Editing a minibinder against a phage head-tail connector protein

The target is the phage gp6-like head-tail connector protein from Olivibacter sp. LS-1.

Target sequence: MYCNHRTYGMTVKVIEDVSSEPVSLAEVKKYMEVDFDDWDDVLNGLIKTMRSVAEKYCNLSLKPKKLSVSWKSIGDQPELPYGPVDEDSVTPTGTITANTEYTYDTGYELEEVPEEAKTAIKEMVHQAFDNRGDKTYDPNDIPPVAKMYLDRISRNLWL

Starting binder sequence: SDDLTEEELEKRFRKALNRAIKYRELYKKNKGGDMAEYIKETFEYRLNKAIKYLIKLIKKRLQ

Computed backbone of the complex, before any changes:
């Protein structure tokens, strides 16, 4: 007799989010010592991208979002991804079952966004900007200083 | 599920509303600052959630 107790087949979707960023353009320009506006559109794009990279690395939401999640198979009860989760917002309520879509609110309130996350994003934007002409640069390869900050706040799921 | 109780809908409505009020006050403190647009958008995000729960609550009370 075969018994499959593994939770697997997770799918996550963003249902709603705040469209702007918890790290301002002004903060990034100050960090990089940039005092001109020519690159503002590029920097805004990089801020959005690096916030997303940091979120995936940490398993966190760095701004308010509504997510949905489902699993193909449920063994042990899973944790909801991309915390911090507002447990009161989870719909439907109760035990998580396979092939059911669960929606929930997640993400830090602005005053609670970890400073480590903001500093890491600024460093990641700086490095990506400095390397914007380098075809070998991998924006998903988090710089060591930024990784050090993100490791302090990462929300790891374990088996 | 779609079948949240009236009590649960009230709780979610009040939580969302209280969060929106906090962001409105934060906006007043930070008007004209670097984060003002983010704060305003987040206020609108939280307010819209409160409105959605209020509509569901009203519909449930009319059943």
């Amino acid at each position: 007799m075969y018994c499959n107790h593994r939770t697997y087949g997770m799918t996550v979707k963003v249902i709603e989010d705040v469209s702007s960023e918890p790290v301002s353009l002004a903060e990034v320009k100050k960090y990089m010592e940039v005092d001109f506006d020519d690159w503002d559109d590029v920097l805004n794009g990089l801020i959005k991208t690096m916030r997303s990279v940091a979120e995936k690395y940490c398993n966190l939401s760095l701004k308010p979002k509504k997510l949905s999640v489902s699993w193909k198979s449920i063994g042990d009860q899973p944790e909801l991804p991309y915390g911090p989760v507002d447990e009161d917002s989870v719909t439907p309520t109760g035990t998580i079952t396979a092939n059911t879509e669960y929606t929930y609110d997640t993400g830090y309130e602005l005053e609670e966004v970890p400073e480590e996350a903001k500093t890491a994003i600024k460093e990641m934007v700086h490095q990506a900007f400095d390397n914007r002409g380098d075809k070998t640069y991998d924006p998903n390869d988090i710089p060591p200083v930024a990784k050090m900050y993100l490791d302090r706040i990462s929300r790891n799921l374990w088996l | 599920s779609d079948d949240l109780t009236e009590e649960e809908l009230e709780k979610r409505f009040r939580k969302a509303l209280n969060r929106a009020i906090k962001y409105r006050e934060l906006y007043k403190k930070n008007k004209g600052g670097d984060m003002a647009e983010y704060i305003k958008e987040t206020f609108e995000y939280r307010l819209n959630k409160a409105i959605k729960y209020l509509i569901k609550l009203i519909k449930k009370r009319l059943q």

All structures and effects on binding described here are computed, so they are plausible estimates rather than measurements.

1. The first design applies p.Arg12Gln and p.Arg46Glu to the starting binder, which serves as the parent sequence until a design surpasses it. Arg12, in helix 1, hydrogen-bonds to target Thr91 and the backbone of Asp88 and Val90, while Arg46, in helix 2, forms a salt bridge with target Glu109. Predicted affinity is far lower, and both edits are discarded. No reliable binding arrangement emerges, but a glutamate facing target Glu109 would plausibly turn attraction into repulsion.

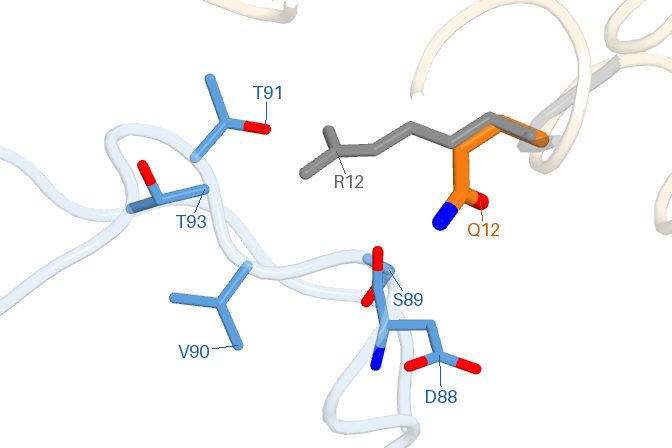
The edit p.Arg12Gln is shown near target Asp88, Ser89, Val90 and Thr91, with the old side chain gray, the new one orange and target residues blue. In every panel, a dashed line is a polar contact in that particular model; a bond that most other predictions lack is treated as absent in the text.

2. This design combines p.Asp34Glu with p.Arg46Ser. Asp34, in the loop between the helices, rests against target Ser24 and Ala26, and Arg46 pairs with target Glu109. The modelled interface deteriorates sharply, so the parent sequence stays. The binder's placement is again uncertain. Both designs so far remove Arg46, suggesting that its salt bridge matters, although neither isolates it.

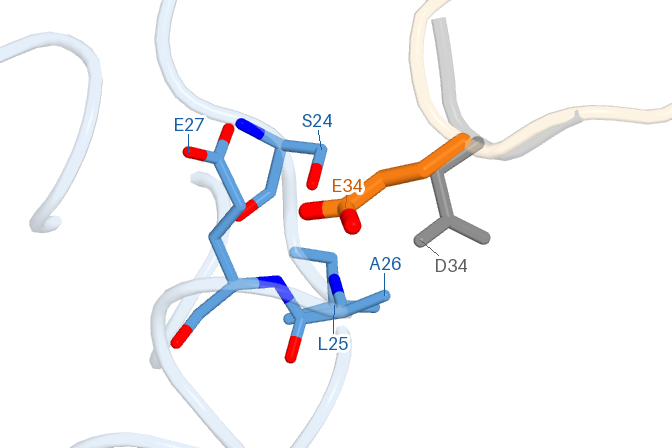
The edit p.Asp34Glu is shown beside target Ser24, Leu25, Ala26 and Glu27.

3. The edits are p.Lys15Asn in helix 1 and p.Thr42Tyr in helix 2. Lys15 forms salt bridges with target Asp86 and Asp88, and Thr42 touches target Val18. Predicted affinity is about the same, and neither edit is kept. Asn15 only grazes target Asp86, whereas Tyr42 spreads over target Val18, Pro64 and Leu110. Broader nonpolar contact may offset the lost charge pairing.

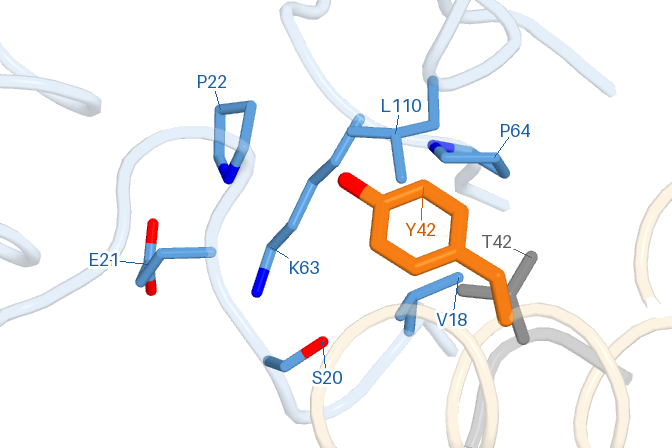
The edit p.Thr42Tyr is shown among target residues including Val18, Pro64 and Leu110.

4. Helix 2 receives p.Tyr45Ser and p.Lys52Arg. Tyr45 lies across target Glu16, Asp17, Val18, Pro64 and Lys65 and hydrogen-bonds to the backbone of target Lys66, while Lys52 pairs with target Glu16. With much lower predicted affinity, the design is set aside. Its contacts cannot be assigned with confidence. Since arginine preserves the positive charge, loss of the aromatic ring is the likelier cause.

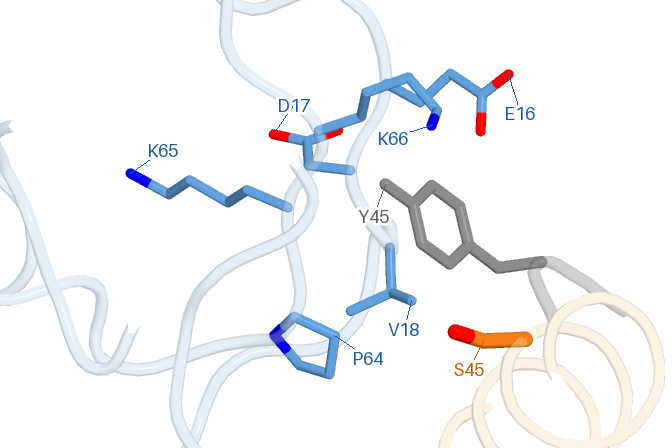
The edit p.Tyr45Ser is shown with target Glu16 to Val18 and Pro64 to Lys66.

5. This design carries p.Asp3Asn and p.Glu37Asn. Asp3, in the N-terminal loop, has no persistent target contact, and Glu37, in helix 2, merely brushes target Ser20. The modelled interface improves, and the design becomes the parent sequence. Neither asparagine adds a contact here, though binder Tyr23 now leans on target Glu109. The contacts explain little; removing two negative charges may suit this acidic target surface.

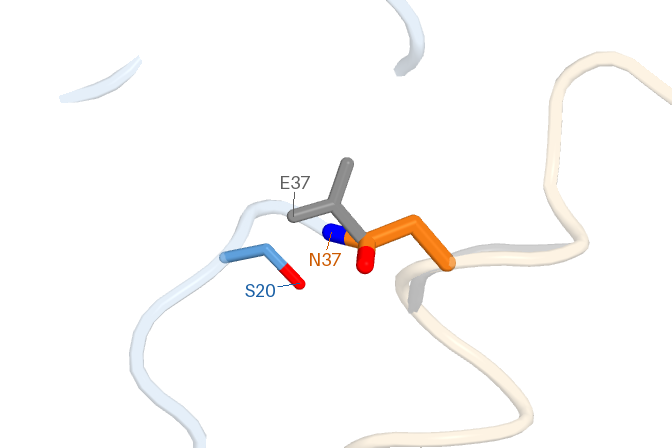
The edit p.Glu37Asn is shown near target Ser20.

6. Next come p.Glu8Gln and p.Tyr45Phe. Glu8, in helix 1, scarcely reaches target Thr93, while Tyr45 covers the target patch around Val18 and Pro64 and bonds to the Lys66 backbone. Predicted affinity is higher, and both edits are carried forward. Gln8 remains peripheral, and Phe45 keeps the ring contacts without the hydrogen bond. The hydroxyl thus appears dispensable, but the gain could come from the more hydrophobic ring, the removal of another negative charge, or both.

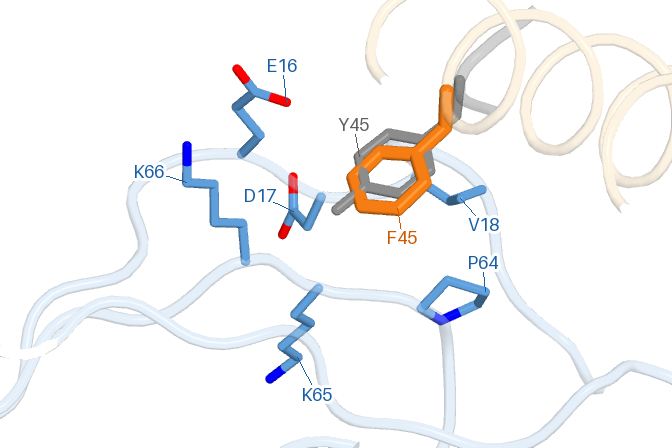
The edit p.Tyr45Phe is shown against target Glu16 to Val18 and Pro64 to Lys66.

7. The design pairs p.Asn3Met with p.Ile39Phe. In the current parent sequence, Asn3 touches target Pro92 and hydrogen-bonds to Thr93, and Ile39, in helix 2, meets target Leu110. The modelled interface deteriorates severely, and the edits are dropped. No dependable complex is predicted. Phenylalanine may crowd target Leu110, and methionine cannot reproduce the hydrogen bonding of an amide, so either edit could be responsible.

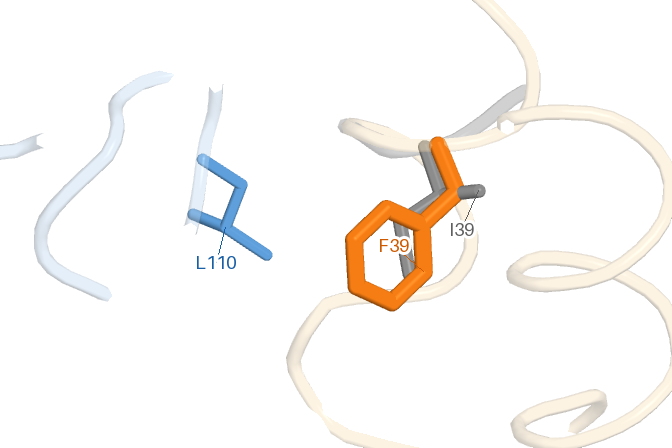
The edit p.Ile39Phe is shown next to target Leu110.

8. Helix 1 receives p.Gln8Phe and p.Tyr23Arg. Gln8 lightly touches target Thr93, whereas Tyr23 hydrogen-bonds to target Glu109 and the Leu110 backbone. Predicted affinity is far lower than for the parent sequence, which is retained. The binder has no well-defined position on the target. Tyr23 has more contacts to lose, which suggests that added positive charge cannot replace its geometry, although Phe8 may also contribute.

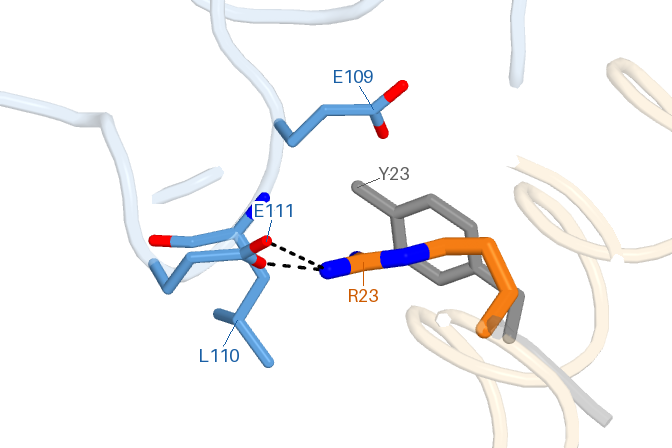
The edit p.Tyr23Arg is shown with target Glu109, Leu110 and Glu111.

9. The edits p.Ile39Met and p.Thr42Glu alter helix 2 residues that touch target Leu110 and Val18, respectively. A large deterioration of the modelled interface follows, and neither is kept. The new contacts are too uncertain to describe. Burying a carboxylate in this nonpolar patch is probably costly, and flexible methionine may also fit less well than branched isoleucine.

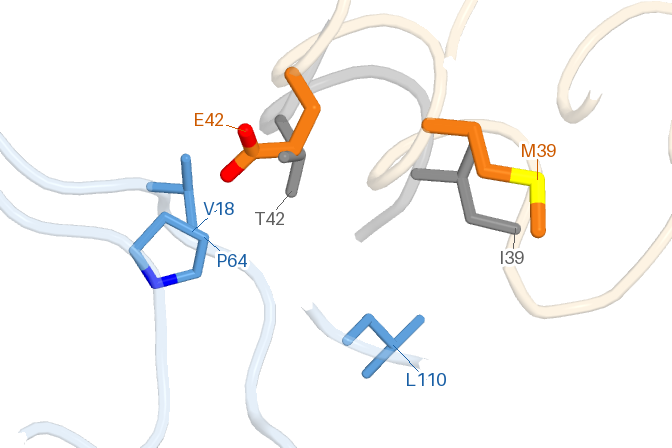
The edits p.Thr42Glu and p.Ile39Met are shown near target Val18, Pro64 and Leu110.

10. This design introduces p.Arg12Ile and p.Lys15Arg. Arg12 hydrogen-bonds to the target backbone from Asp88 to Val90 and to Thr91, while Lys15 pairs with target Asp86 and Asp88. Predicted affinity is lower, so the parent sequence stands. Arg15 preserves both salt bridges, but Ile12 simply rests against target Asp88. The likely cost is the loss of hydrogen bonds to this target loop.

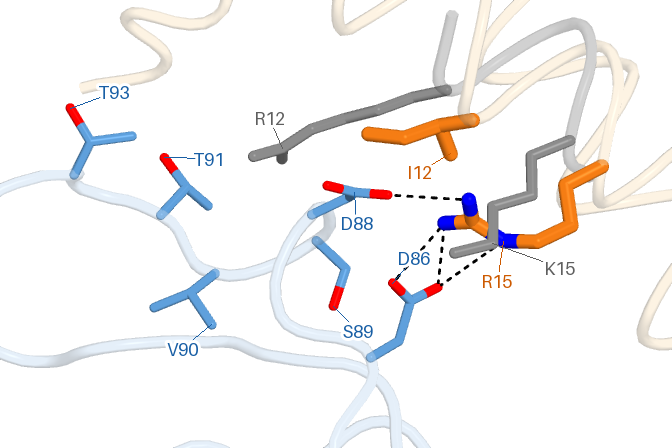
The edits p.Arg12Ile and p.Lys15Arg are shown beside target Asp86 and Asp88 to Thr91.

11. Here p.Arg19Ala accompanies p.Thr42Val. Arg19, in helix 1, bridges target Asp86 and Glu109, and Thr42 contacts target Val18. The modelled interface holds roughly steady, and the edits are not adopted. Ala19 makes no lasting target contact, while Val42 touches target Pro64. Either the Arg19 salt bridges contribute little, or a more hydrophobic residue at position 42 compensates for them.

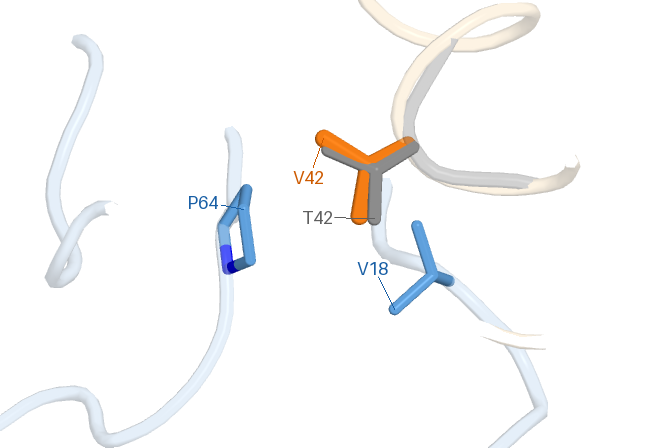
The edit p.Thr42Val is shown with target Val18 and Pro64.

12. The beginning of helix 2 receives p.Met35Leu and p.Tyr38Ser. Met35 lies against target Pro22 and Ser24, and Tyr38 nestles among target Val18, Ser20, Glu21, Pro22, Lys63 and Leu110. Predicted affinity is much lower, and the design is abandoned. The binder cannot be placed reliably. Serine would leave most of the ring's space empty, probably a greater disturbance than the conservative edit at position 35.

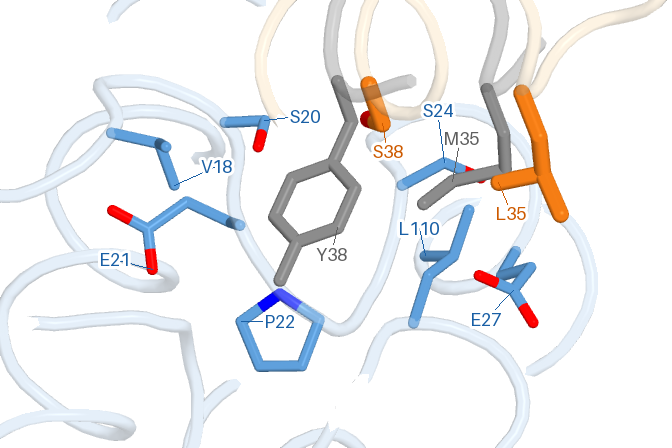
The edits p.Tyr38Ser and p.Met35Leu are shown among target residues including Val18, Pro22, Ser24 and Leu110.

13. The edits are p.Asn3Lys and p.Leu26Val. Asn3 contacts target Pro92 and Thr93, and Leu26, in helix 1, just reaches target Leu110. The modelled interface deteriorates, leaving the parent sequence in place. Neither new residue holds a target contact, and binder Lys22 loses its salt bridge to target Glu111. These losses at the rim seem to outweigh any benefit from the extra positive charge.

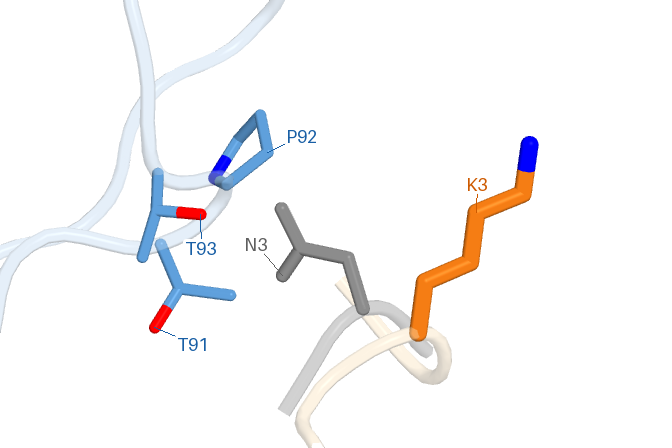
The edit p.Asn3Lys is shown near target Thr91, Pro92 and Thr93.

14. This design combines p.Arg19Lys with p.Lys49Ser. Arg19 pairs with target Asp86 and Glu109, and Lys49, in helix 2, pairs with target Asp105. Higher predicted affinity makes this the new parent sequence. Lys19 keeps both salt bridges and also lies against target Glu109, while Ser49 has no regular target partner. Lysine may fit better between the acids, or removing Lys49 may ease the repulsion from target Lys66, its neighbour in the starting complex.

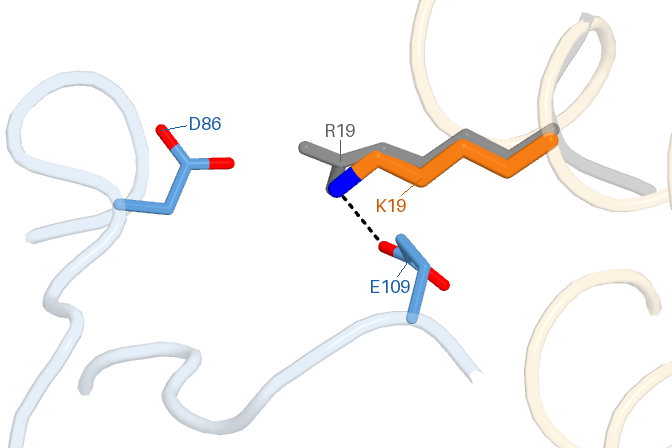
The edit p.Arg19Lys is shown with target Asp86 and Glu109.

15. The design carries p.Lys11Asn and p.Tyr38Lys. Lys11, in helix 1, forms a salt bridge with target Asp88, and Tyr38 covers the target surface around Val18, Pro22 and Leu110. The modelled interface deteriorates greatly, and both edits are discarded. Asn11 loses the bridge. Lys38 touches target Leu110 and hydrogen-bonds to the Glu21 backbone but gives up the ring's other contacts. As in design 12, the missing ring is a probable cause, though the lost bridge may add to it.

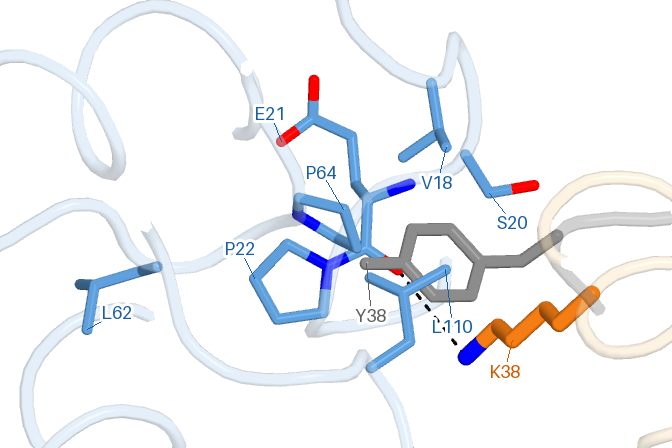
The edit p.Tyr38Lys is shown among target residues including Val18, Glu21, Pro22 and Leu110.

16. Now p.Arg12Gln appears with p.Lys15Arg. Arg12 bonds to the target loop from Asp88 to Thr91, and Lys15 pairs with target Asp86 and Asp88. Predicted affinity is essentially unchanged, and the parent sequence stays. Gln12 hydrogen-bonds to target Asp86 and touches Asp88 and Ser89, while Arg15 retains both bridges. Design 10 also carries Arg15, so polar glutamine seems to replace Arg12 better than isoleucine does, although the parent sequences differ. This also points to p.Arg46Glu as the main liability in design 1.

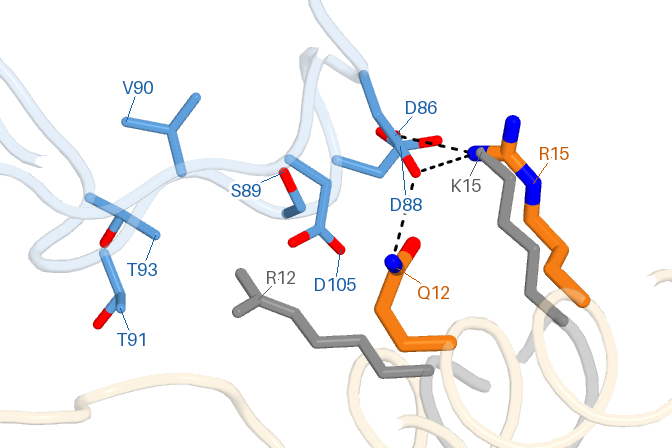
The edits p.Arg12Gln and p.Lys15Arg are shown beside target Asp86 and Asp88 to Thr91.

17. Helix 1 receives p.Gln8Met and p.Lys15Arg. Gln8 skims target Thr93, and Lys15 bridges target Asp86 and Asp88. There is little change in predicted affinity, and neither edit is kept. Met8 makes no consistent target contact, while Arg15 pairs with target Asp86 and rests on Asp88. Either basic residue appears adequate at position 15.

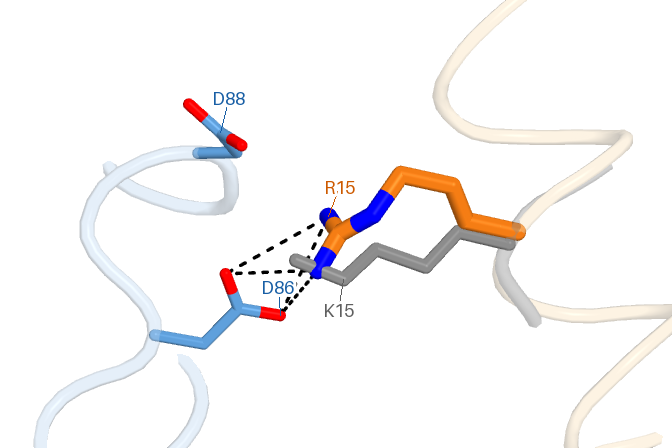
The edit p.Lys15Arg is shown with target Asp86 and Asp88.

The best design overall is design 14, which carries p.Asp3Asn, p.Glu8Gln, p.Arg19Lys, p.Glu37Asn, p.Tyr45Phe and p.Lys49Ser. Its interface is modelled with confidence, and its predicted affinity is far higher than that of the starting binder.

Final binder sequence: SDNLTEEQLEKRFRKALNKAIKYRELYKKNKGGDMANYIKETFEFRLNSAIKYLIKLIKKRLQ

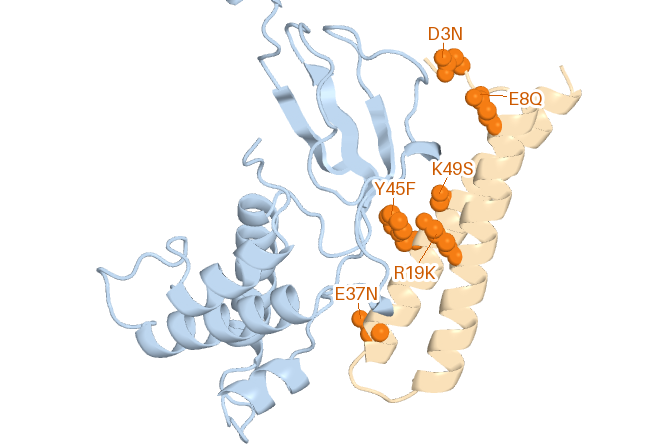
The whole final complex is shown with the target pale blue, the binder pale orange and the side chains that differ from the start as orange spheres.

Because the edits come in pairs, the preferences of single positions are inferences. On binder helix 2, the predictions favor aromatic rings over the target's nonpolar patch of Val18, Pro22, Pro64 and Leu110: tyrosine at position 38, and phenylalanine or tyrosine at 45. Binder Met35 and Ile39 complete this packing, and position 42 appears to accept uncharged side chains as different as threonine, valine and tyrosine.

Around this core, the predictions favor basic binder residues facing target acids: Arg46 toward Glu109, Lys11 toward Asp88, lysine or arginine at 15 toward Asp86 and Asp88, and Lys19 between Asp86 and Glu109. They also favor hydrogen bonds from binder Asn3, Tyr23 and arginine or glutamine at 12, with neutral amides in place of peripheral acids. They disfavor removing the rings at 23, 38 or 45, replacing Arg46, exchanging Ile39 for phenylalanine or methionine, and placing an acid at 42 or a nonpolar residue at 12. Positive charge seems most useful where it meets a target acid without displacing a well-fitted contact.